The target is an iron-sulfur cluster biosynthesis family protein from Bacillaceae.

Target sequence: MNIQITKSAFSELSNRSNTFLDNYLSLKYDIDGCGCVVSGVIHLVEVELTEIEESLVLAKSNLPNVKVVYERQYEWVYDDDMLIDYESKVNSFILKSSNQIFNPRMKFIQEG

Starting nanobody, numbered sequentially like the target rather than by an antibody scheme: EVQLVESGGGLVQAGGSLRLSCVASGITISGDFMAWYRQPPGNERDWVATIDDDDTDYADSVKGRFTVSRDNAKNTLYLQMNSLEPEDTATYYCWDVTKNIWGQGTLVTVSS

A model of the two together, with the target as the first chain:
Amino acid sequence: MNIQITKSAFSELSNRSNTFLDNYLSLKYDIDGCGCVVSGVIHLVEVELTEIEESLVLAKSNLPNVKVVYERQYEWVYDDDMLIDYESKVNSFILKSSNQIFNPRMKFIQEG
Amino acid sequence: EVQLVESGGGLVQAGGSLRLSCVASGITISGDFMAWYRQPPGNERDWVATIDDDDTDYADSVKGRFTVSRDNAKNTLYLQMNSLEPEDTATYYCWDVTKNIWGQGTLVTVSS
Repeated sequence: MNIQITKSAFSELSNRSNTFLDNYLSLKYDIDGCGCVVSGVIHLVEVELTEIEESLVLAKSNLPNVKVVYERQYEWVYDDDMLIDYESKVNSFILKSSNQIFNPRMKFIQEG
Repeated sequence: EVQLVESGGGLVQAGGSLRLSCVASGITISGDFMAWYRQPPGNERDWVATIDDDDTDYADSVKGRFTVSRDNAKNTLYLQMNSLEPEDTATYYCWDVTKNIWGQGTLVTVSS
């Protein structure tokens, strides 16, 4: 997976977190609530990792210091070329590709 | 040799103004995400501003007082700092976020 992070998304991450450049950003596919695998919701989660577990895959980011991982078992959810953007008018991150919008209101969650 | 060199720092009284410059050599900054960060004495680096072309974002603590701009003909990034406060005392760094290249910093001291 290649992931493009827009300037507006980078700025908002920097505004919300002083630590995200030291940590990992995880795309987490959450199927909780309905139990239906094809109805999951994607969250962006800042996680502290000492190593990337086998269950996670490192995406190729356009910004070298922004480390993004996603769940190996849910690779089928995503396109090969993904974009993380931020829309200030609705205070929400957007996950999309050239083909579709995956989450127009993606939450950023800081664990810890 | 690739480098970013900040200048324009110094001692200024509260309420004063300074303009910082960041001159790039060995690379072209046109089209890159550029940022200003600052490190107050004894503290971590804090985000100040980001620019991509003419699209700018600012930390809440500097919004309305600081302006980031770029002169592509001079391969130079600027930070205009107005209405300076003692809390603005820090070493200021420019960062080419796209290429992951940091400057060495320039010290700004704001006295009351």

Every structure and every effect on binding described here is computed, not measured.

## Variant 1: D52->E/T98->S

In the starting binder, D52 in CDR2 rests against target K7, while T98 in CDR3 grazes the target loop at N62, L63 and P64. What follows from lengthening the acid and trimming the threonine?

Result: The variant is a better predicted binder and becomes the baseline. E52 still lies against K7, and S98 brushes only P64. Nearby, binder F33 trades its contact with target T6 for one with F10. That shift may give a snugger nonpolar fit, but neither swap can be credited separately.

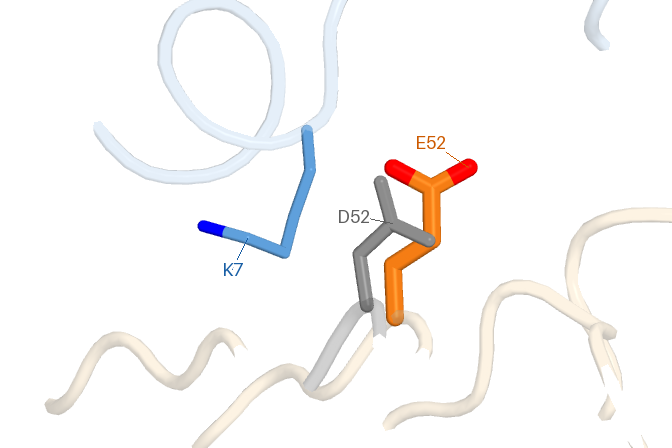
D52->E beside target K7, with the old side chain in gray, the new one in orange and target residues in blue. Only one of the repeated predictions is pictured each time, with dashes for its possible hydrogen bonds; the text follows the consensus of the predictions, so the two can differ.

## Variant 2: F33->Q/I51->V

Binder F33 in CDR1 sits against target K7, F10 and L63, and I51 in CDR2 has only a glancing contact with K7. How does the binder fare with a polar amide at 33 and a shorter side chain at 51?

Result: It is predicted to bind far worse, and no reliable complex emerges. Glutamine is probably a poor partner for the nonpolar F10 and L63, although the swap at 51 may contribute.

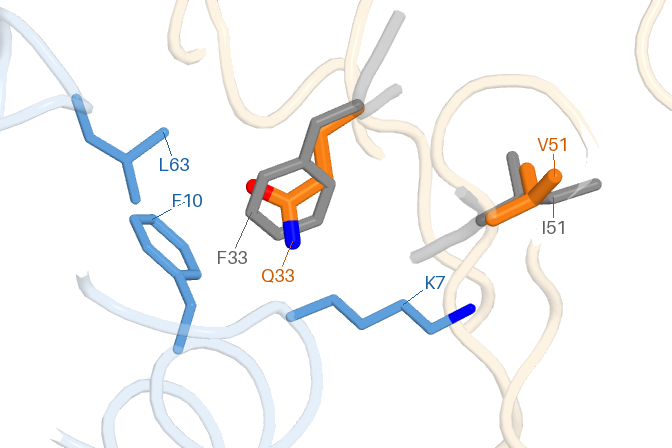
F33->Q/I51->V with target K7, F10 and L63.

## Variant 3: D55->Y

Binder D55 in CDR2 lies against target K7 and forms a salt bridge with it. What does a tyrosine do here?

Result: The swap is predicted to be very harmful, leaving the binder's placement uncertain. Tyrosine removes a negative charge and adds a large ring beside the lysine, and either change could be responsible.

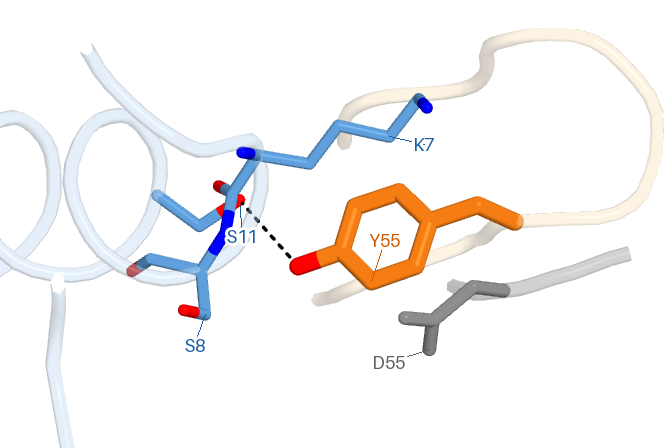
D55->Y near target K7, S8 and S11.

## Variant 4: V97->R

Binder V97 in CDR3 nestles against target F10 and L63. How does arginine compare?

Result: This is a much poorer predicted binder, with no dependable docking. A long, charged side chain probably fits badly where a compact hydrocarbon meets nonpolar target residues.

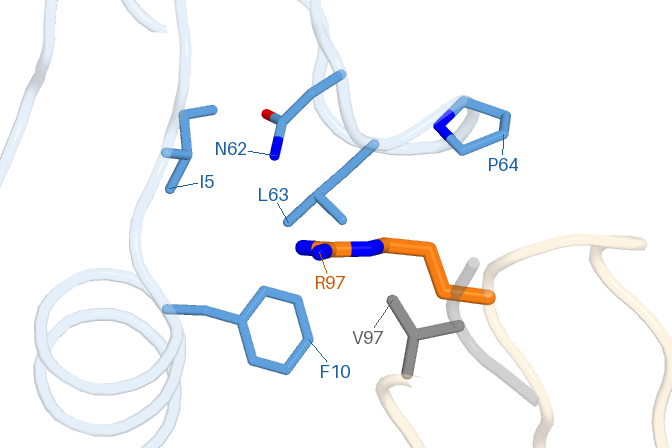
V97->R in superimposed models, with target I5, F10, N62, L63 and P64.

## Variant 5: T50->L/T56->Y

In the binder's CDR2, T50 contacts target F10 and hydrogen-bonds to S11, while T56 just skims K7. What happens when both threonines give way to larger residues?

Result: The modelled interface deteriorates sharply, and no trustworthy arrangement is found. Leucine lacks the hydroxyl needed for the bond to S11, which is a plausible cause, but the added bulk at either position could also matter.

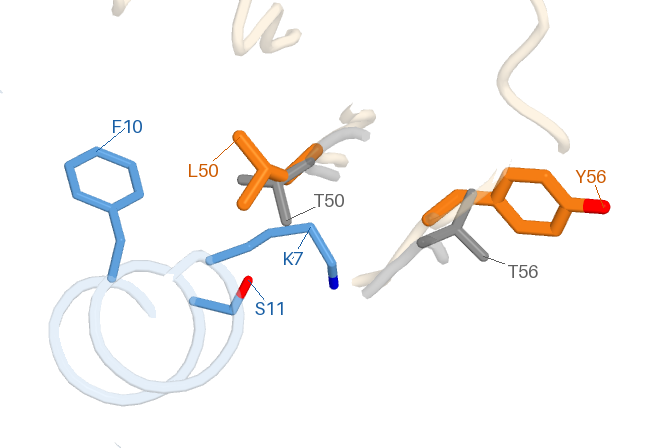
T50->L/T56->Y with target K7, F10 and S11.

## Variant 6: T56->D

Binder T56 lies at the fringe of the interface, in faint contact with target K7. What is the effect of a negative charge here?

Result: The swap is predicted to be harmless but brings no clear gain, so the baseline keeps T56. D56 touches K7 just as lightly and forms no salt bridge. An opposite charge seems to add little unless it is placed to reach its partner.

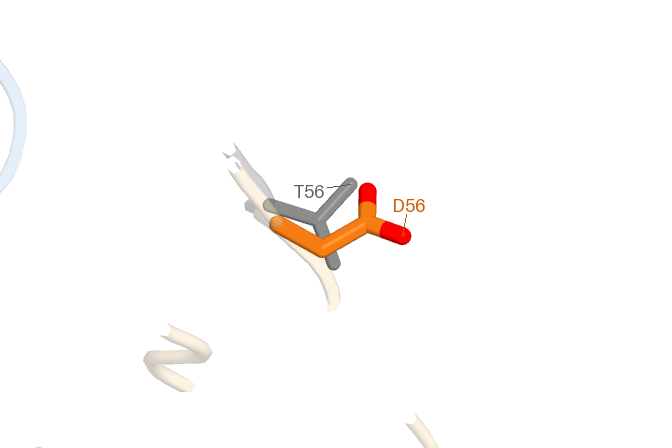
A close view of T56->D on the binder.

## Variant 7: D57->Y/N100->Y

Binder D57 in CDR2 forms a salt bridge with target K7 and both touches and hydrogen-bonds to S11. N100 in CDR3 rests on target P64 and hydrogen-bonds to N65. How does tyrosine at both positions change things?

Result: The variant is predicted to bind much worse and has no well-defined position on the target. Large rings replace short polar groups at both the target's helix and its loop, so either site could account for the loss.

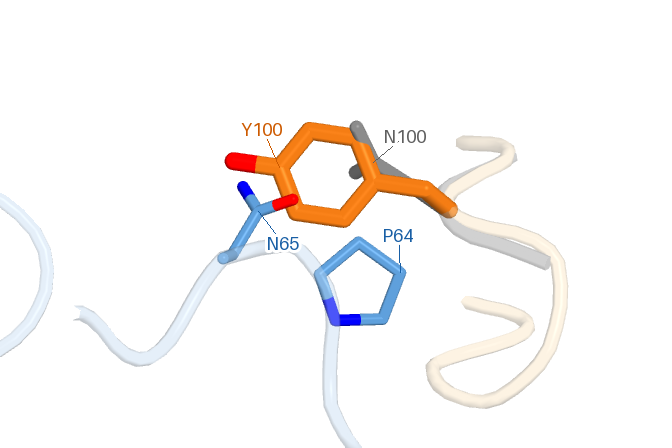
N100->Y in superimposed models, with target P64 and N65.

## Variant 8: F33->L

The ring of binder F33 meets target K7, F10 and L63. What comes of a smaller, branched hydrocarbon in its place?

Result: The modelled interface improves greatly, and this variant becomes the baseline. L33 touches the same target residues. Elsewhere, binder T50 loses its contact with F10, and D55 loses its salt bridge to K7 while remaining against it. The contacts alone do not explain the gain. Leucine may simply fit the space better than a rigid ring while keeping the site nonpolar.

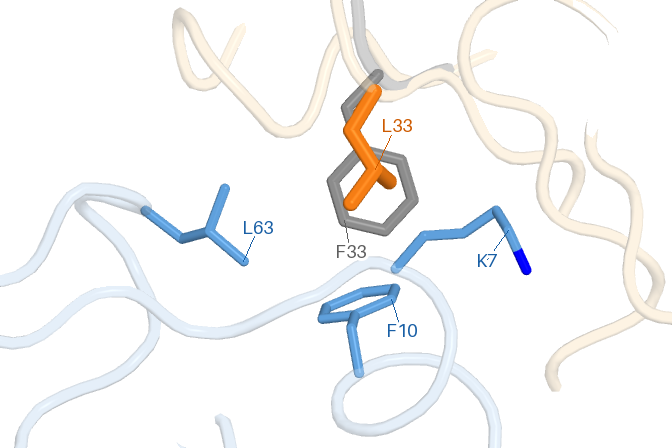
F33->L among target K7, F10 and L63.

## Variant 9: D57->Y

In the new baseline, binder D57 still has its salt bridge to target K7 and its hydrogen bond and close contact with S11. What does tyrosine do here as a lone swap?

Result: It makes a far poorer predicted binder. The nanobody docks differently, with Y57 against target N62 and L63 instead of K7 and S11. This suggests that the aspartate helps hold the binder in place, and the swap could by itself account for the outcome of variant 7.

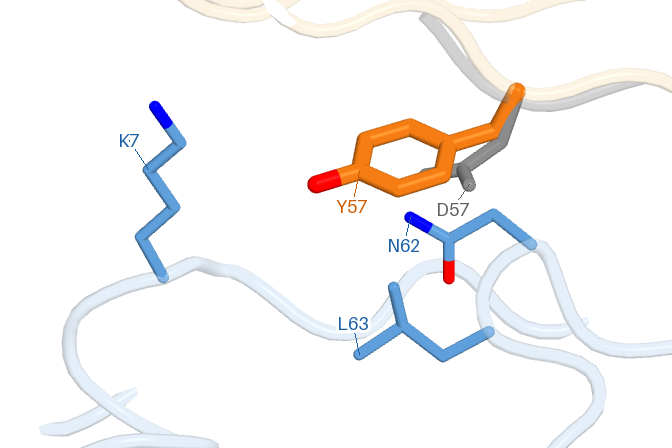
D57->Y in superimposed models, with target K7, N62 and L63.

## Variant 10: D57->N

Binder D57 pairs with target K7 by charge and with S11 by a hydrogen bond. How does asparagine, similar in shape but neutral, compare?

Result: This swap is predicted to be very harmful. N57 keeps the contact and hydrogen bond with S11 and also hydrogen-bonds to K7, but the salt bridge is gone. Since both neutral replacements fare badly, the negative charge is probably what this position needs.

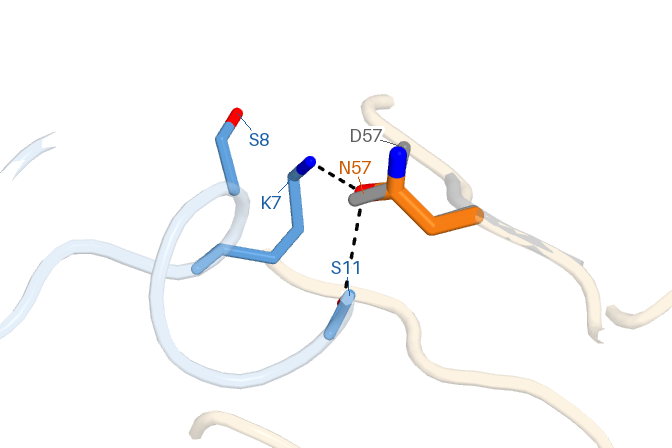
D57->N with target K7, S8 and S11.

## Variant 11: V97->D/S98->Y

In the binder's CDR3, V97 lies against target F10 and L63, and S98 lightly brushes N62, L63 and P64. What follows from an acid at 97 and an aromatic ring at 98?

Result: The modelled interface deteriorates badly. D97 leaves F10 and L63 and hydrogen-bonds to target N65, partly through backbone atoms, while Y98 settles against L63. Binder T50 regains its contact with F10, but Y37 loses a hydrogen bond to target S14 and N100 comes away from P64. The new bonds apparently do not repay these losses. As with arginine, a charge at 97 may be the trouble, though Y98 could share the blame.

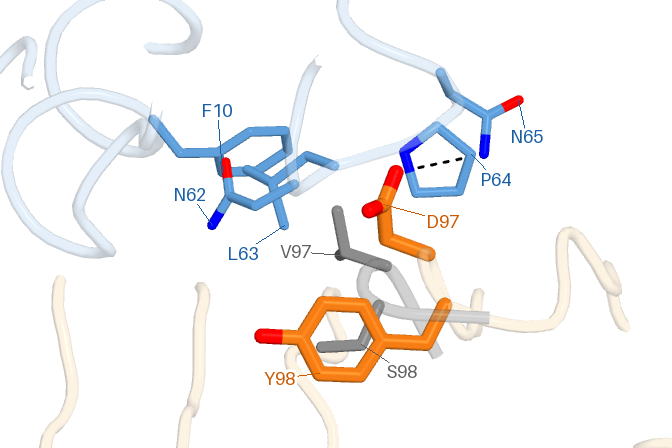
V97->D/S98->Y with target F10, N62, L63, P64 and N65.

## Variant 12: L33->R/T50->W

Binder L33 contacts target K7, F10 and L63, while T50 now leans on K7 and hydrogen-bonds to S11. How do arginine and tryptophan fare in these places?

Result: The binder is predicted to bind far worse, and no credible complex forms. Arginine would bring a positive charge close to K7 and a nonpolar patch, while tryptophan would replace a small hydrogen-bonding group with a very bulky one. Either might be enough.

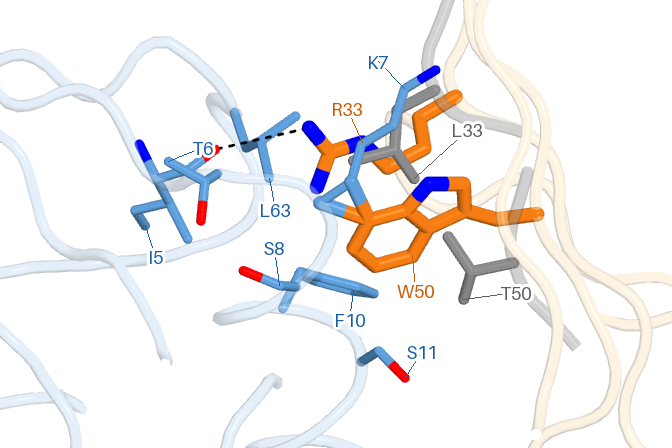
L33->R/T50->W with target K7, F10, S11, L63 and their neighbours.

## Variant 13: W95->V

Binder W95 in CDR3 spreads across target F10, L21 and N65. What is the effect of the much smaller valine?

Result: Predicted binding is essentially unchanged, and the baseline keeps W95. V95 makes no lasting contact with the target, so the tryptophan's contacts appear to be dispensable. A residue can touch the target broadly without being a main support of the interface.

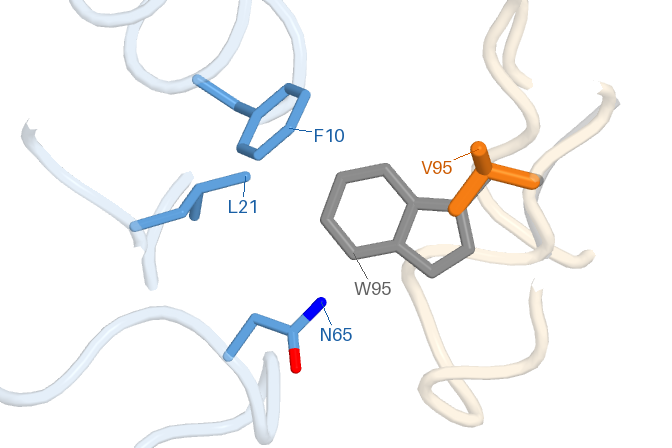
W95->V with target F10, L21 and N65.

## Variant 14: I51->P/N100->D

Binder I51 only grazes target K7, while N100 sits on P64 and hydrogen-bonds to N65. What happens with proline at 51 and aspartate at 100?

Result: The pair is predicted to be very harmful. P51 has no persistent target contact, D100 stays on P64 but loses the bond to N65, and binder D55 comes away from K7. Proline may distort CDR2, and aspartate lacks the amide's ability to donate a hydrogen bond. The two effects cannot be separated here.

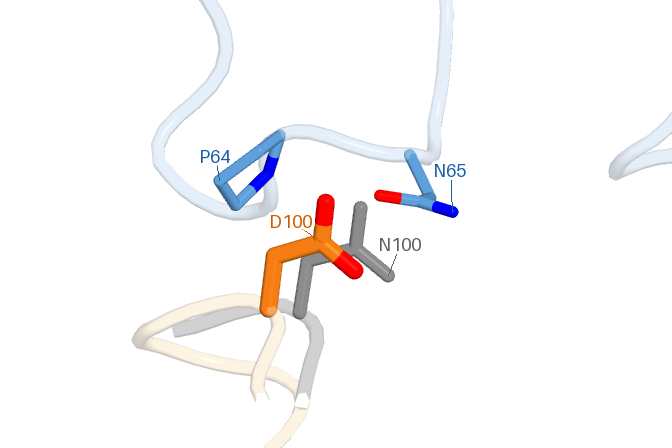
N100->D beside target P64 and N65.

## Variant 15: N100->R

Binder N100 meets the target loop through P64 and a hydrogen bond to N65. What does a long, positive side chain do here?

Result: It gives a much poorer predicted binder, which docks in a different way. R100 lies against target S14 and N18 and hydrogen-bonds to N18 and to the backbones of S14 and S17. These new bonds do not make up for the change, which suggests that the short, neutral asparagine helps seat CDR3 on the P64 and N65 loop.

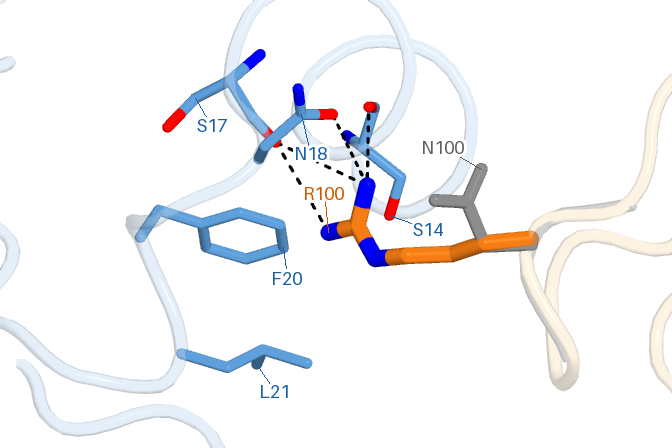
N100->R in superimposed models, with target S14, S17, N18, F20 and L21.

## Variant 16: L33->F/D57->Y

Binder L33 touches target K7, F10 and L63, and D57 bonds to K7 and S11. How does restoring phenylalanine at 33 combine with tyrosine at 57?

Result: The variant is predicted to bind far worse, with no convincing placement on the target. This fits the single swaps, since F33 is poorer than L33 and Y57 is poorer than D57.

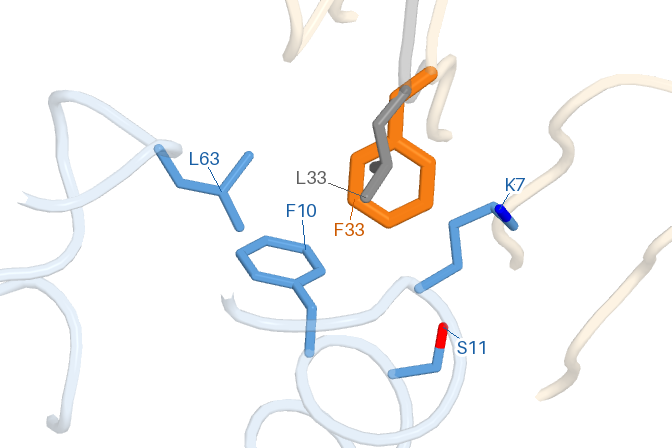
L33->F/D57->Y with target K7, F10, S11 and L63.

## What this target wants

The best design is variant 8, which carries F33->L/D52->E/T98->S. It is a far better predicted binder than the starting nanobody, and its interface is modelled with confidence.

Final sequence: EVQLVESGGGLVQAGGSLRLSCVASGITISGDLMAWYRQPPGNERDWVATIEDDDTDYADSVKGRFTVSRDNAKNTLYLQMNSLEPEDTATYYCWDVSKNIWGQGTLVTVSS

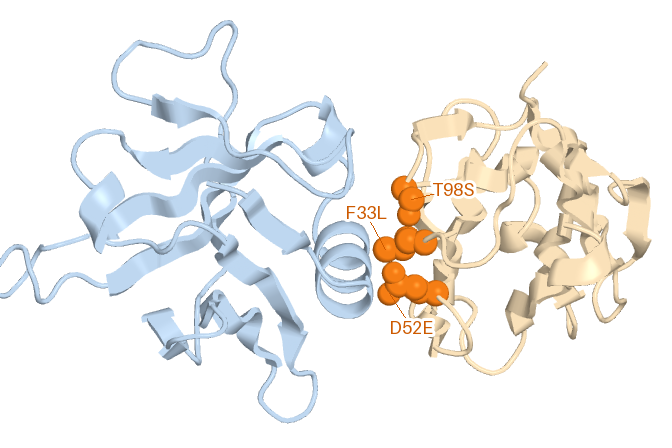
The whole final complex, with the target in pale blue, the binder in pale orange and the side chains that differ from the start as orange spheres.

At the nonpolar patch formed by target F10 and L63, the predictions favor modest hydrocarbon side chains: leucine over phenylalanine at binder position 33, and valine at 97. Every variant with a polar or charged residue at either position is a much poorer predicted binder.

Along the target helix bearing K7 and S11, they favor aspartate at binder position 57, where even asparagine is no substitute. Around it, the best design has E52 and D55 against K7 and the small hydroxyl of T50 bonded to S11. Binder framework residues also meet this stretch, with W47 against S11, S14 and N15 and Y37 bonded to S14, though neither is tested by a swap. At the target's P64 and N65 loop, the predictions favor a short, neutral amide at binder position 100.

Binder positions 56 and 95 look more forgiving, accepting aspartate and valine respectively. The predictions argue against tyrosine at 55 or 57 and arginine at 97 or 100, and, less directly, against bulk at 50 and proline at 51. Overall, they favor a close nonpolar fit and a well-placed charge over larger side chains or extra hydrogen bonds.